# Mutating an antibody Fv against a DUF4286 family protein

The target was a DUF4286 family protein from unclassified Flavobacteriales.

Target sequence: MIIYNVTVTLNENIHSRWVEWIRHEHIPEVLSTRLFKKAVLSRIISDKELTYAIAYYAENSSKLESYKKNYSNQLRQKSFEKFGDSALSFRTELEFIDEFVI

Starting Fv, numbered sequentially along each chain: VH: QVQLQQSAAELARPGASVKMSCKASGYTNNKYNMHWVKQRPGQGLEWIGYIHLSFGATEYNQNFKDKTTLTADKSSSTAYMQLNSLTSEDSAVYYCARDDDKTDLAYWGQGTLVTVSA VL: DIVLTQSPASLAVSLGQRATISCRASESVDSDFESYLNWFQQTPGQPPKLLIYGASKLASGVPARFSGSGSGTDFSLNIHPMEEDDTAMYFCQQDYDFPFTFGGGTKLEIK

Structure prediction before any mutation:
Amino acid sequence: MIIYNVTVTLNENIHSRWVEWIRHEHIPEVLSTRLFKKAVLSRIISDKELTYAIAYYAENSSKLESYKKNYSNQLRQKSFEKFGDSALSFRTELEFIDEFVI
Amino acid sequence: QVQLQQSAAELARPGASVKMSCKASGYTNNKYNMHWVKQRPGQGLEWIGYIHLSFGATEYNQNFKDKTTLTADKSSSTAYMQLNSLTSEDSAVYYCARDDDKTDLAYWGQGTLVTVSA
Amino acid sequence: DIVLTQSPASLAVSLGQRATISCRASESVDSDFESYLNWFQQTPGQPPKLLIYGASKLASGVPARFSGSGSGTDFSLNIHPMEEDDTAMYFCQQDYDFPFTFGGGTKLEIK
Repeated sequence: MIIYNVTVTLNENIHSRWVEWIRHEHIPEVLSTRLFKKAVLSRIISDKELTYAIAYYAENSSKLESYKKNYSNQLRQKSFEKFGDSALSFRTELEFIDEFVI
Repeated sequence: QVQLQQSAAELARPGASVKMSCKASGYTNNKYNMHWVKQRPGQGLEWIGYIHLSFGATEYNQNFKDKTTLTADKSSSTAYMQLNSLTSEDSAVYYCARDDDKTDLAYWGQGTLVTVSA
Repeated sequence: DIVLTQSPASLAVSLGQRATISCRASESVDSDFESYLNWFQQTPGQPPKLLIYGASKLASGVPARFSGSGSGTDFSLNIHPMEEDDTAMYFCQQDYDFPFTFGGGTKLEIK
């Protein structure tokens, strides 16, 4: 399993619009590709910046590569058209190793 | 209720092309994948690929990549499959199948019969 | 490609008895959390119908006499009690990895 993590730093003036959009439009649209099992939205606790992390869980590398090849550019363009440089993102790919629960 | 209506049976000559359709009815935001599946008479099922109705993005089984072209018209909620350079091996029933929130091949069309004869 | 091997190819079962169909995958179809193995029924002249998804989860509107089990590479479909309407072809299918693949099918009949 691969975690495709998207970190987004926001300007304050678009914060509420971005959170509404990410929760109700963007994440559902990414999940509609059926290339990710789930998404986890988290906010970084910080006084200095307004930053969110979205962890998308792909079952295998083939599904993540399909997403990057076929969807990622279109979705990035849609985000840029709405928010421009007010929402800056970067991406990391993590191999899922294990989950520990009590 | 999701319903998938496929186009009528096709009779074609070797070397020709055919294009079939699959129209979804009901409530749709076009944010789903439409899959295509081949079944030759008395034989099993082969997954051809899919197209996302909203994005137009495709994924193909490598065995069908040069045989098939998947397209979609999201304004009419219709997916299309074109078969090229027909041979007798292409004589089959072709199904469309749609995902839901739980699985990939949840709803099926009635199938389109393609018959290739000299 | 993940090859799915079904057994038996044909099965005859008396009314009211148990029918069991096996599906073996050439490699695991599990993630760390779920199995990506589904079961379909096909009666002559009809499209396939989803019975079981996620190895063991019953699809909407499917009778409880159908059940699925297994994990990793070994899966089973059970029908108990066997009824006349259950005469059909049965296919396993994996949606773990591309390309998606189907088993060769099992013909189930009343004995």

All structures and binding effects described here were predicted by computation, and none was measured.

Variant 1. Heavy Tyr32Arg replaced a CDR-H1 tyrosine that only grazed target Ser32. With this mutation, predicted binding held steady, and the starting design was kept. The arginine found no lasting partner. Elsewhere, heavy Asp99 gained a salt bridge to target Arg34, while heavy Phe55 lost contact with target Gln74.

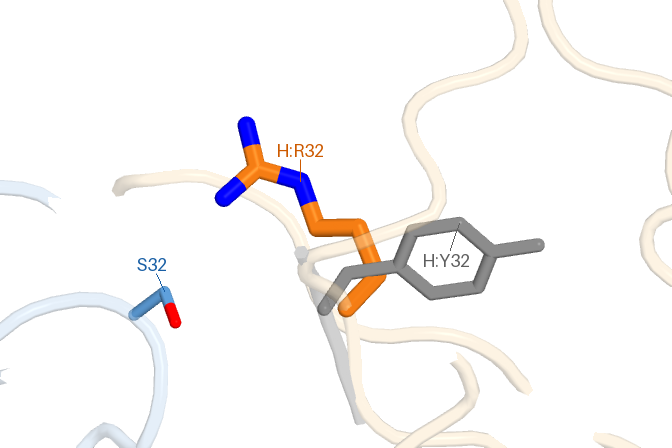
Heavy Tyr32Arg near target Ser32, with the old side chain in gray, the new one in orange and the target in blue. These views use one predicted model apiece and draw its polar contacts as dashes; the text goes by what most predictions agree on, which may be fewer bonds.

Variant 2. Heavy Thr58Glu/Asp104Tyr changed a CDR-H2 residue whose backbone hydrogen-bonded to target Asn70, and a CDR-H3 residue salt-bridged to target Arg34. Compared with the starting design, the variant was predicted to bind about equally, and it was set aside. Heavy Glu58 kept the backbone bond. Heavy Tyr104 lay against Arg34 and hydrogen-bonded to its backbone and to target Lys63, perhaps offsetting the lost salt bridge.

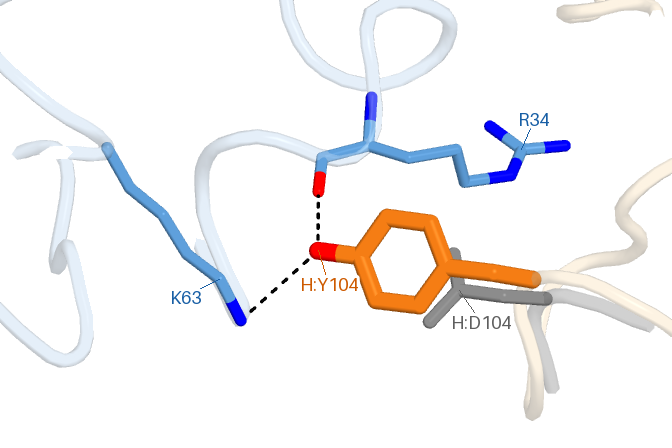
Heavy Asp104Tyr with target Arg34 and Lys63.

Variant 3. Heavy Asn33Lys altered a CDR-H1 residue that hydrogen-bonded to the backbone of target Thr33. The prediction: a worse binder, which was dropped. The lysine kept that bond and rested against target Thr33 and Arg34, but brought its positive charge close to the arginine's. Repulsion probably outweighed the hydrogen bonds gained elsewhere.

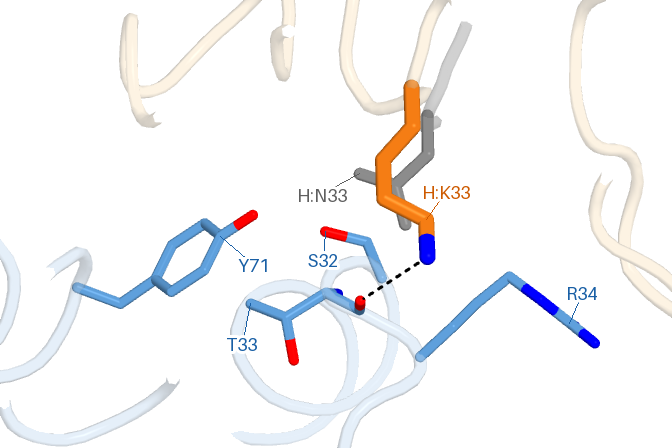
Heavy Asn33Lys with target Ser32, Thr33, Arg34 and Tyr71.

Variant 4. Light Ser31Lys/Asp97Leu removed the hydrogen-bonding groups that met target Glu59 from CDR-L1 and target Ser62 from CDR-L3. The complex was predicted to be far looser than the starting one, and the pair was discarded. No reliable binding arrangement emerged, so new contacts could not be read, and neither mutation could be blamed alone.

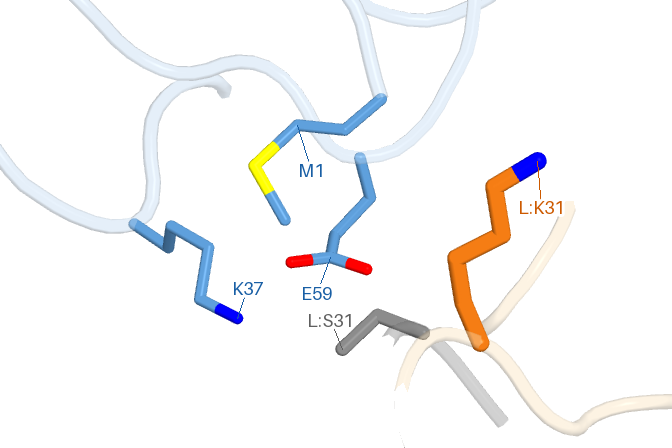
Light Ser31Lys with target Met1, Lys37 and Glu59.

Variant 5. Heavy Asp100Glu lengthened a CDR-H3 residue whose backbone hydrogen-bonded to target Arg34. Predicted engagement remained steady, and the aspartate stayed. The glutamate hardly reached Arg34, but heavy Asp99 gained a salt bridge and heavy Thr103 a backbone hydrogen bond to it. The loop, its charge unchanged, apparently had other ways to hold the arginine.

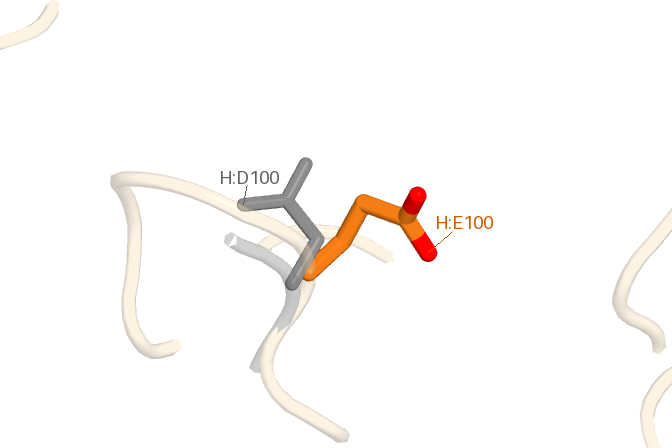
Heavy Asp100Glu, with no target residue near enough to be drawn.

Variant 6. Heavy Thr103Asn changed a CDR-H3 residue that merely brushed target Arg34. When it was introduced, the computed verdict was no change in binding, so the threonine was retained. The asparagine was equally peripheral, as might be expected from swapping small polar side chains at the edge of an interface.

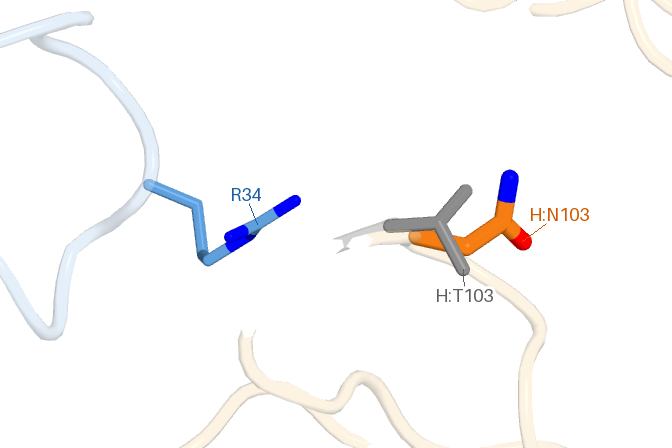
Heavy Thr103Asn beside target Arg34.

Variant 7. Heavy Phe55Tyr added a hydroxyl to a CDR-H2 ring nestled against target Glu29, Tyr71, Gln74 and Leu75. With this mutation, predicted binding weakened, and it was not kept. The complex could not be modelled with confidence. The site may have lacked room for the hydroxyl, or a partner to repay the cost of stripping away its water.

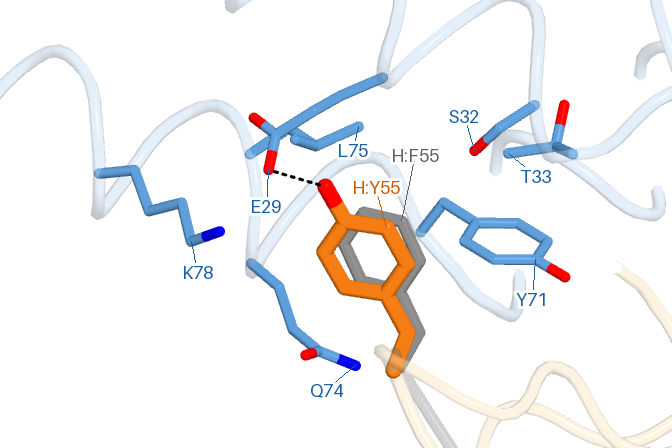
Heavy Phe55Tyr amid target Glu29, Tyr71, Gln74 and Leu75.

Variant 8. Heavy Phe55Arg put a long, charged side chain in place of the same ring, between target Glu29, Tyr71, Gln74 and Leu75. Against the starting design, this variant was predicted to bind far more weakly and was rejected. Again the placement was uncertain. Despite the nearby glutamate, the site seemed to prefer a nonpolar occupant.

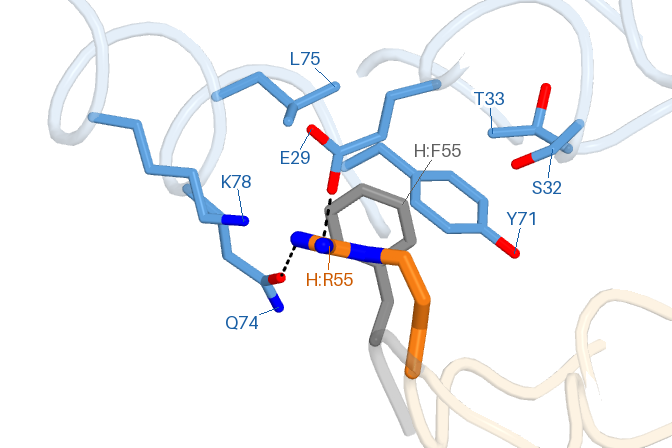
Heavy Phe55Arg amid target Glu29, Tyr71, Gln74 and Leu75.

Variant 9. Heavy Phe55Leu/light Asp97His exchanged that ring for a branched hydrocarbon and replaced the aspartate hydrogen-bonded to target Ser62. The prediction: a far better binder, which became the best design so far.

Heavy Leu55 sat against target Glu29, Tyr71 and Gln74, and its backbone hydrogen-bonded to Gln74, while light His97 leaned on Ser62. Hydrogen bonds also appeared from heavy Tyr50 to Tyr71 and from the light Phe98 backbone to Ser62. A smaller nonpolar residue may have let CDR-H2 settle more closely, but the credit could not be divided between the mutations.

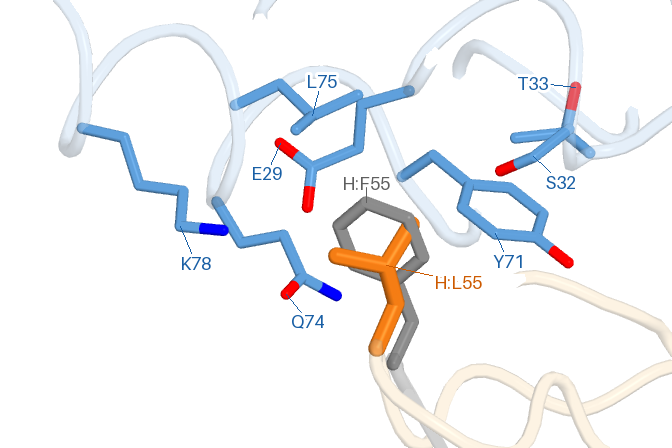
Heavy Phe55Leu amid target Glu29, Tyr71, Gln74 and Leu75.

Variant 10. Heavy Lys102Val/light Asp32His changed a CDR-H3 lysine at the fringe of target Arg34 and a CDR-L1 aspartate lying against target Phe96. The complex was predicted to be about as tight as with the best design so far, which stood. The valine remained marginal, and the histidine touched target Met1 as well as Phe96. Neither original charge appeared essential.

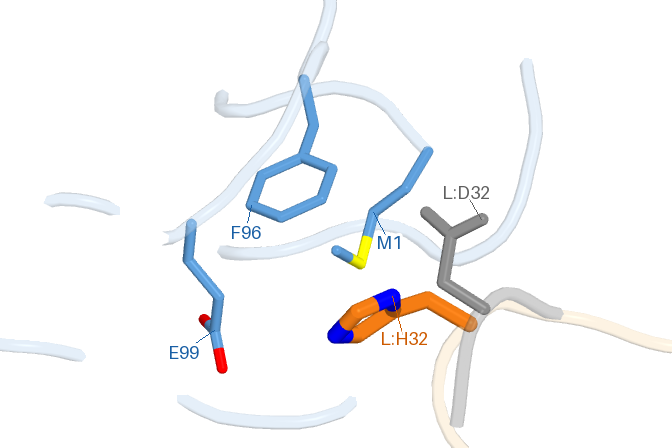
Light Asp32His with target Met1, Phe96 and Glu99.

Variant 11. Heavy Lys102Glu reversed the charge of the lysine that skimmed target Arg34. Modelled engagement stayed level, and the mutation was left behind. The glutamate formed no salt bridge and scarcely met the arginine. A complementary charge probably offers little when it sits so far to the side.

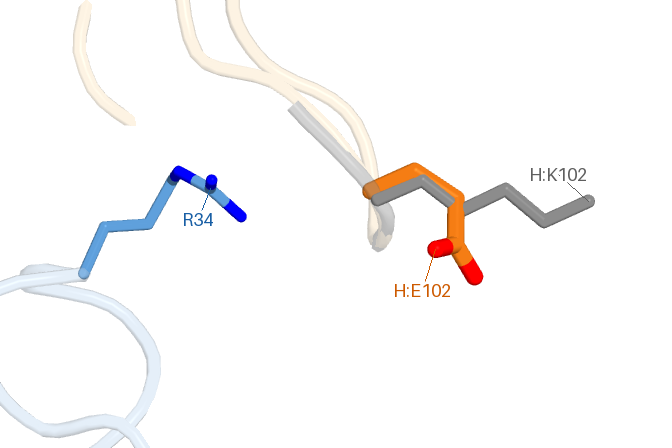
Heavy Lys102Glu beside target Arg34.

Variant 12. Light Asp32Asn neutralized the residue resting on target Phe96. Once it was introduced, the predicted verdict was no change, and the aspartate remained. The similarly shaped asparagine preserved the contact, and light His97 additionally touched target Asn60. This again suggested that light position 32 did not need a charge.

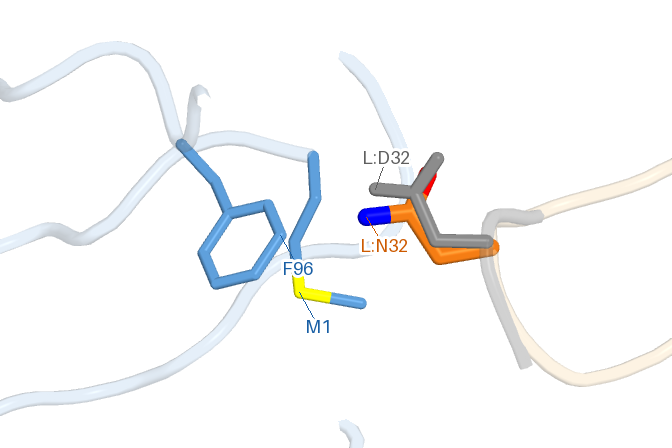
Light Asp32Asn with target Met1 and Phe96.

Variant 13. Heavy Leu55Thr/light Glu34Tyr replaced the leucine set against target Glu29, Tyr71 and Gln74, and a CDR-L1 glutamate salt-bridged to target Lys37 near target Glu59. With these mutations, predicted binding weakened sharply, and both were discarded. The threonine retained only Tyr71, and the tyrosine made no stable contact. Heavy Ser54 gained a hydrogen bond to Glu29, but light Asp32 left target Phe96. Reduced nonpolar packing, the missing salt bridge or both could have been responsible.

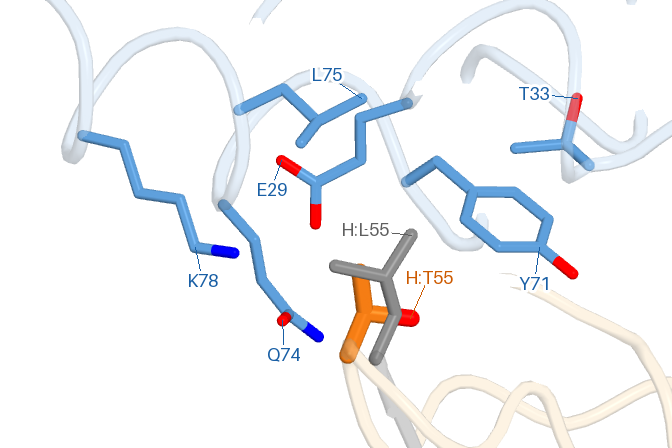
Heavy Leu55Thr amid target Glu29, Tyr71, Gln74 and Leu75.

Variant 14. Light Phe98Ile removed a CDR-L3 ring that lay across target Leu35, Lys63 and Ser66, at a position whose backbone hydrogen-bonded to target Ser62. Relative to the best design so far, the variant was predicted to bind more weakly and was dropped. Only the backbone bond survived, and heavy Tyr50 lost its bond to target Tyr71. Isoleucine, though hydrophobic, probably lacked the reach to cover this surface.

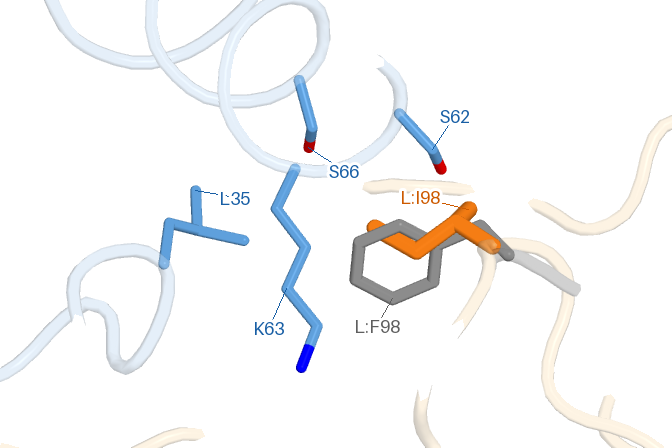
Light Phe98Ile with target Leu35, Ser62, Lys63 and Ser66.

Variant 15. Heavy Asp100Ile placed a hydrophobic side chain where the backbone hydrogen-bonded to target Arg34. The prediction: a worse binder, not carried forward. The isoleucine had little contact with Arg34, the backbone bond passed to heavy Asp101, and heavy Tyr50 lost its bond to target Tyr71. Glutamate had also given up the backbone bond, without penalty, so the likelier cause was lost negative charge or an altered loop shape.

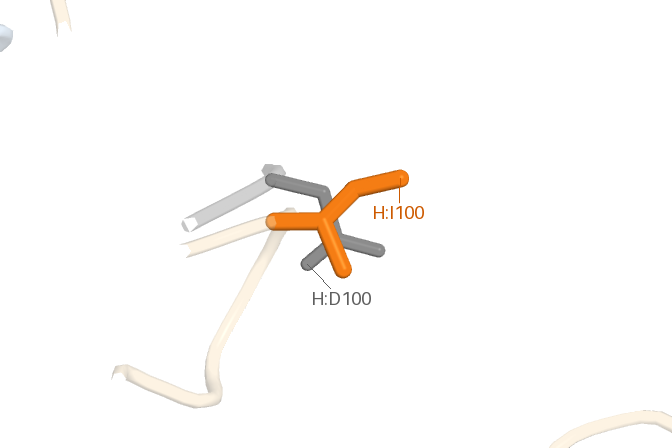
Heavy Asp100Ile, with no target residue near enough to be drawn.

Variant 16. Light Tyr36Asp replaced a CDR-L1 tyrosine that touched and hydrogen-bonded to target Glu59. The complex was predicted to be tighter, and this variant became the best design so far. The aspartate formed a salt bridge with target Lys37, while light Asp32 gained contact with target Met1 and light Phe33 with target Tyr57. These gains apparently outweighed the lost hydrogen bond and the new negative charge near Glu59.

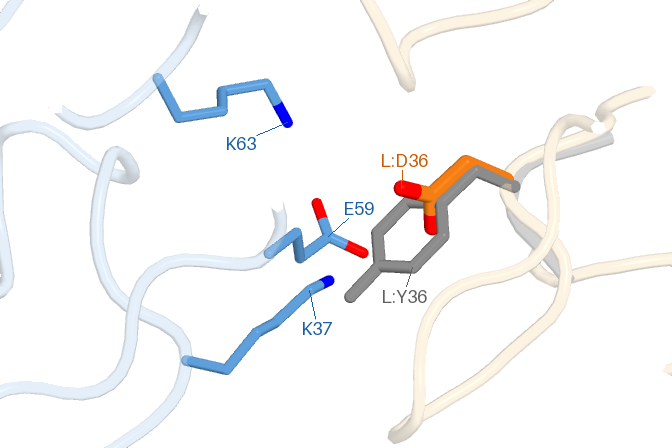
Light Tyr36Asp with target Lys37, Glu59 and Lys63.

Variant 17. Light His97Gln changed the residue leaning on target Ser62. Predicted engagement remained steady, so the histidine was kept. The glutamine made only a glancing contact with Ser62, while the light Tyr96 backbone gained a hydrogen bond to target Lys63. The histidine ring itself therefore seemed dispensable.

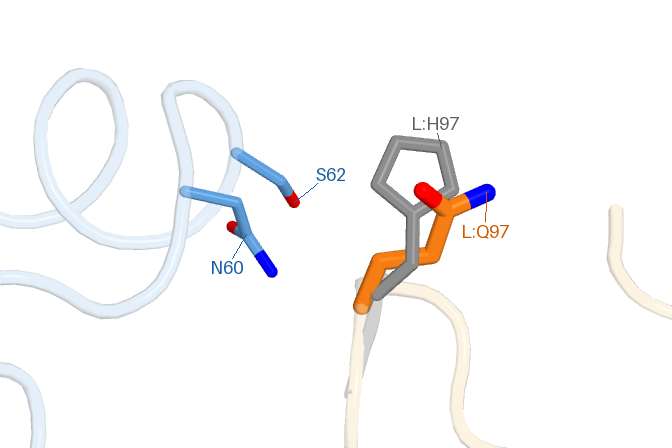
Light His97Gln with target Asn60 and Ser62.

Variant 18. Heavy Ala57Gly removed a CDR-H2 methyl group that pressed against target Asn70 and Tyr71. When it was introduced, the predicted verdict was improvement, and the mutation was adopted.

The glycine itself made little contact. However, heavy His52 regained a hydrogen bond to the backbone of target Ser32, heavy Glu59 settled against target Ser66, and the light Tyr96 backbone bonded to target Lys63, although heavy Asn33 lost a bond to Tyr71. Extra room or backbone freedom may have let the neighbouring residues fit better.

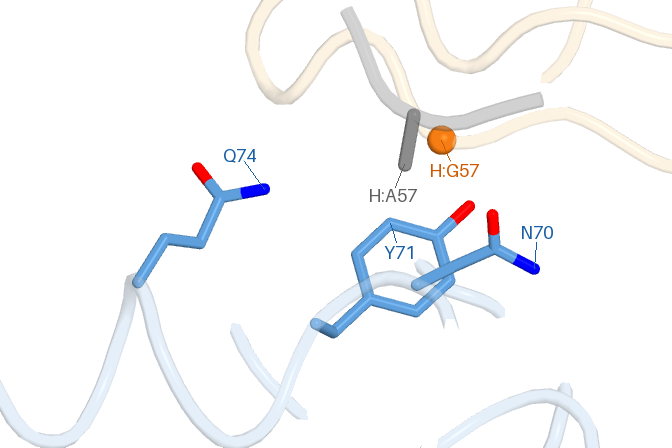
Heavy Ala57Gly with target Asn70, Tyr71 and Gln74.

The best design overall carried heavy Phe55Leu/Ala57Gly and light Tyr36Asp/Asp97His. Its interface was modelled with confidence, and it was predicted to bind far better than the starting design.

Final sequence: VH: QVQLQQSAAELARPGASVKMSCKASGYTNNKYNMHWVKQRPGQGLEWIGYIHLSLGGTEYNQNFKDKTTLTADKSSSTAYMQLNSLTSEDSAVYYCARDDDKTDLAYWGQGTLVTVSA VL: DIVLTQSPASLAVSLGQRATISCRASESVDSDFESDLNWFQQTPGQPPKLLIYGASKLASGVPARFSGSGSGTDFSLNIHPMEEDDTAMYFCQQDYHFPFTFGGGTKLEIK

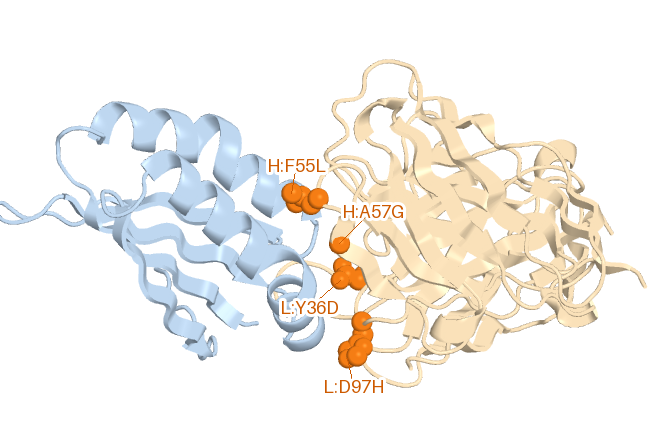
The whole final complex, with the target in pale blue, the binder in pale orange and the side chains that differ from the start as orange spheres.

Along the target surface around Asn70, Tyr71 and Gln74, the predictions favored a compact CDR-H2, with nonpolar leucine at heavy 55 and glycine at heavy 57. Against target Leu35, Lys63 and Ser66, they favored the broad phenylalanine ring at light 98. Target Lys37 was best met by acidic residues at light 34 and 36, although only the latter was tested alone. Near target Arg34, they favored an acid at heavy 100 and neutral asparagine at heavy 33, while heavy 104 accepted aspartate or tyrosine. Heavy 32, 102 and 103 and light 32 tolerated the changes tried, and light 97 took histidine or glutamine equally well.

The predictions argued against tyrosine or arginine at heavy 55, lysine at heavy 33, and isoleucine at heavy 100 or light 98. They also strongly disfavored light Ser31Lys/Asp97Leu and heavy Leu55Thr/light Glu34Tyr, though only as pairs.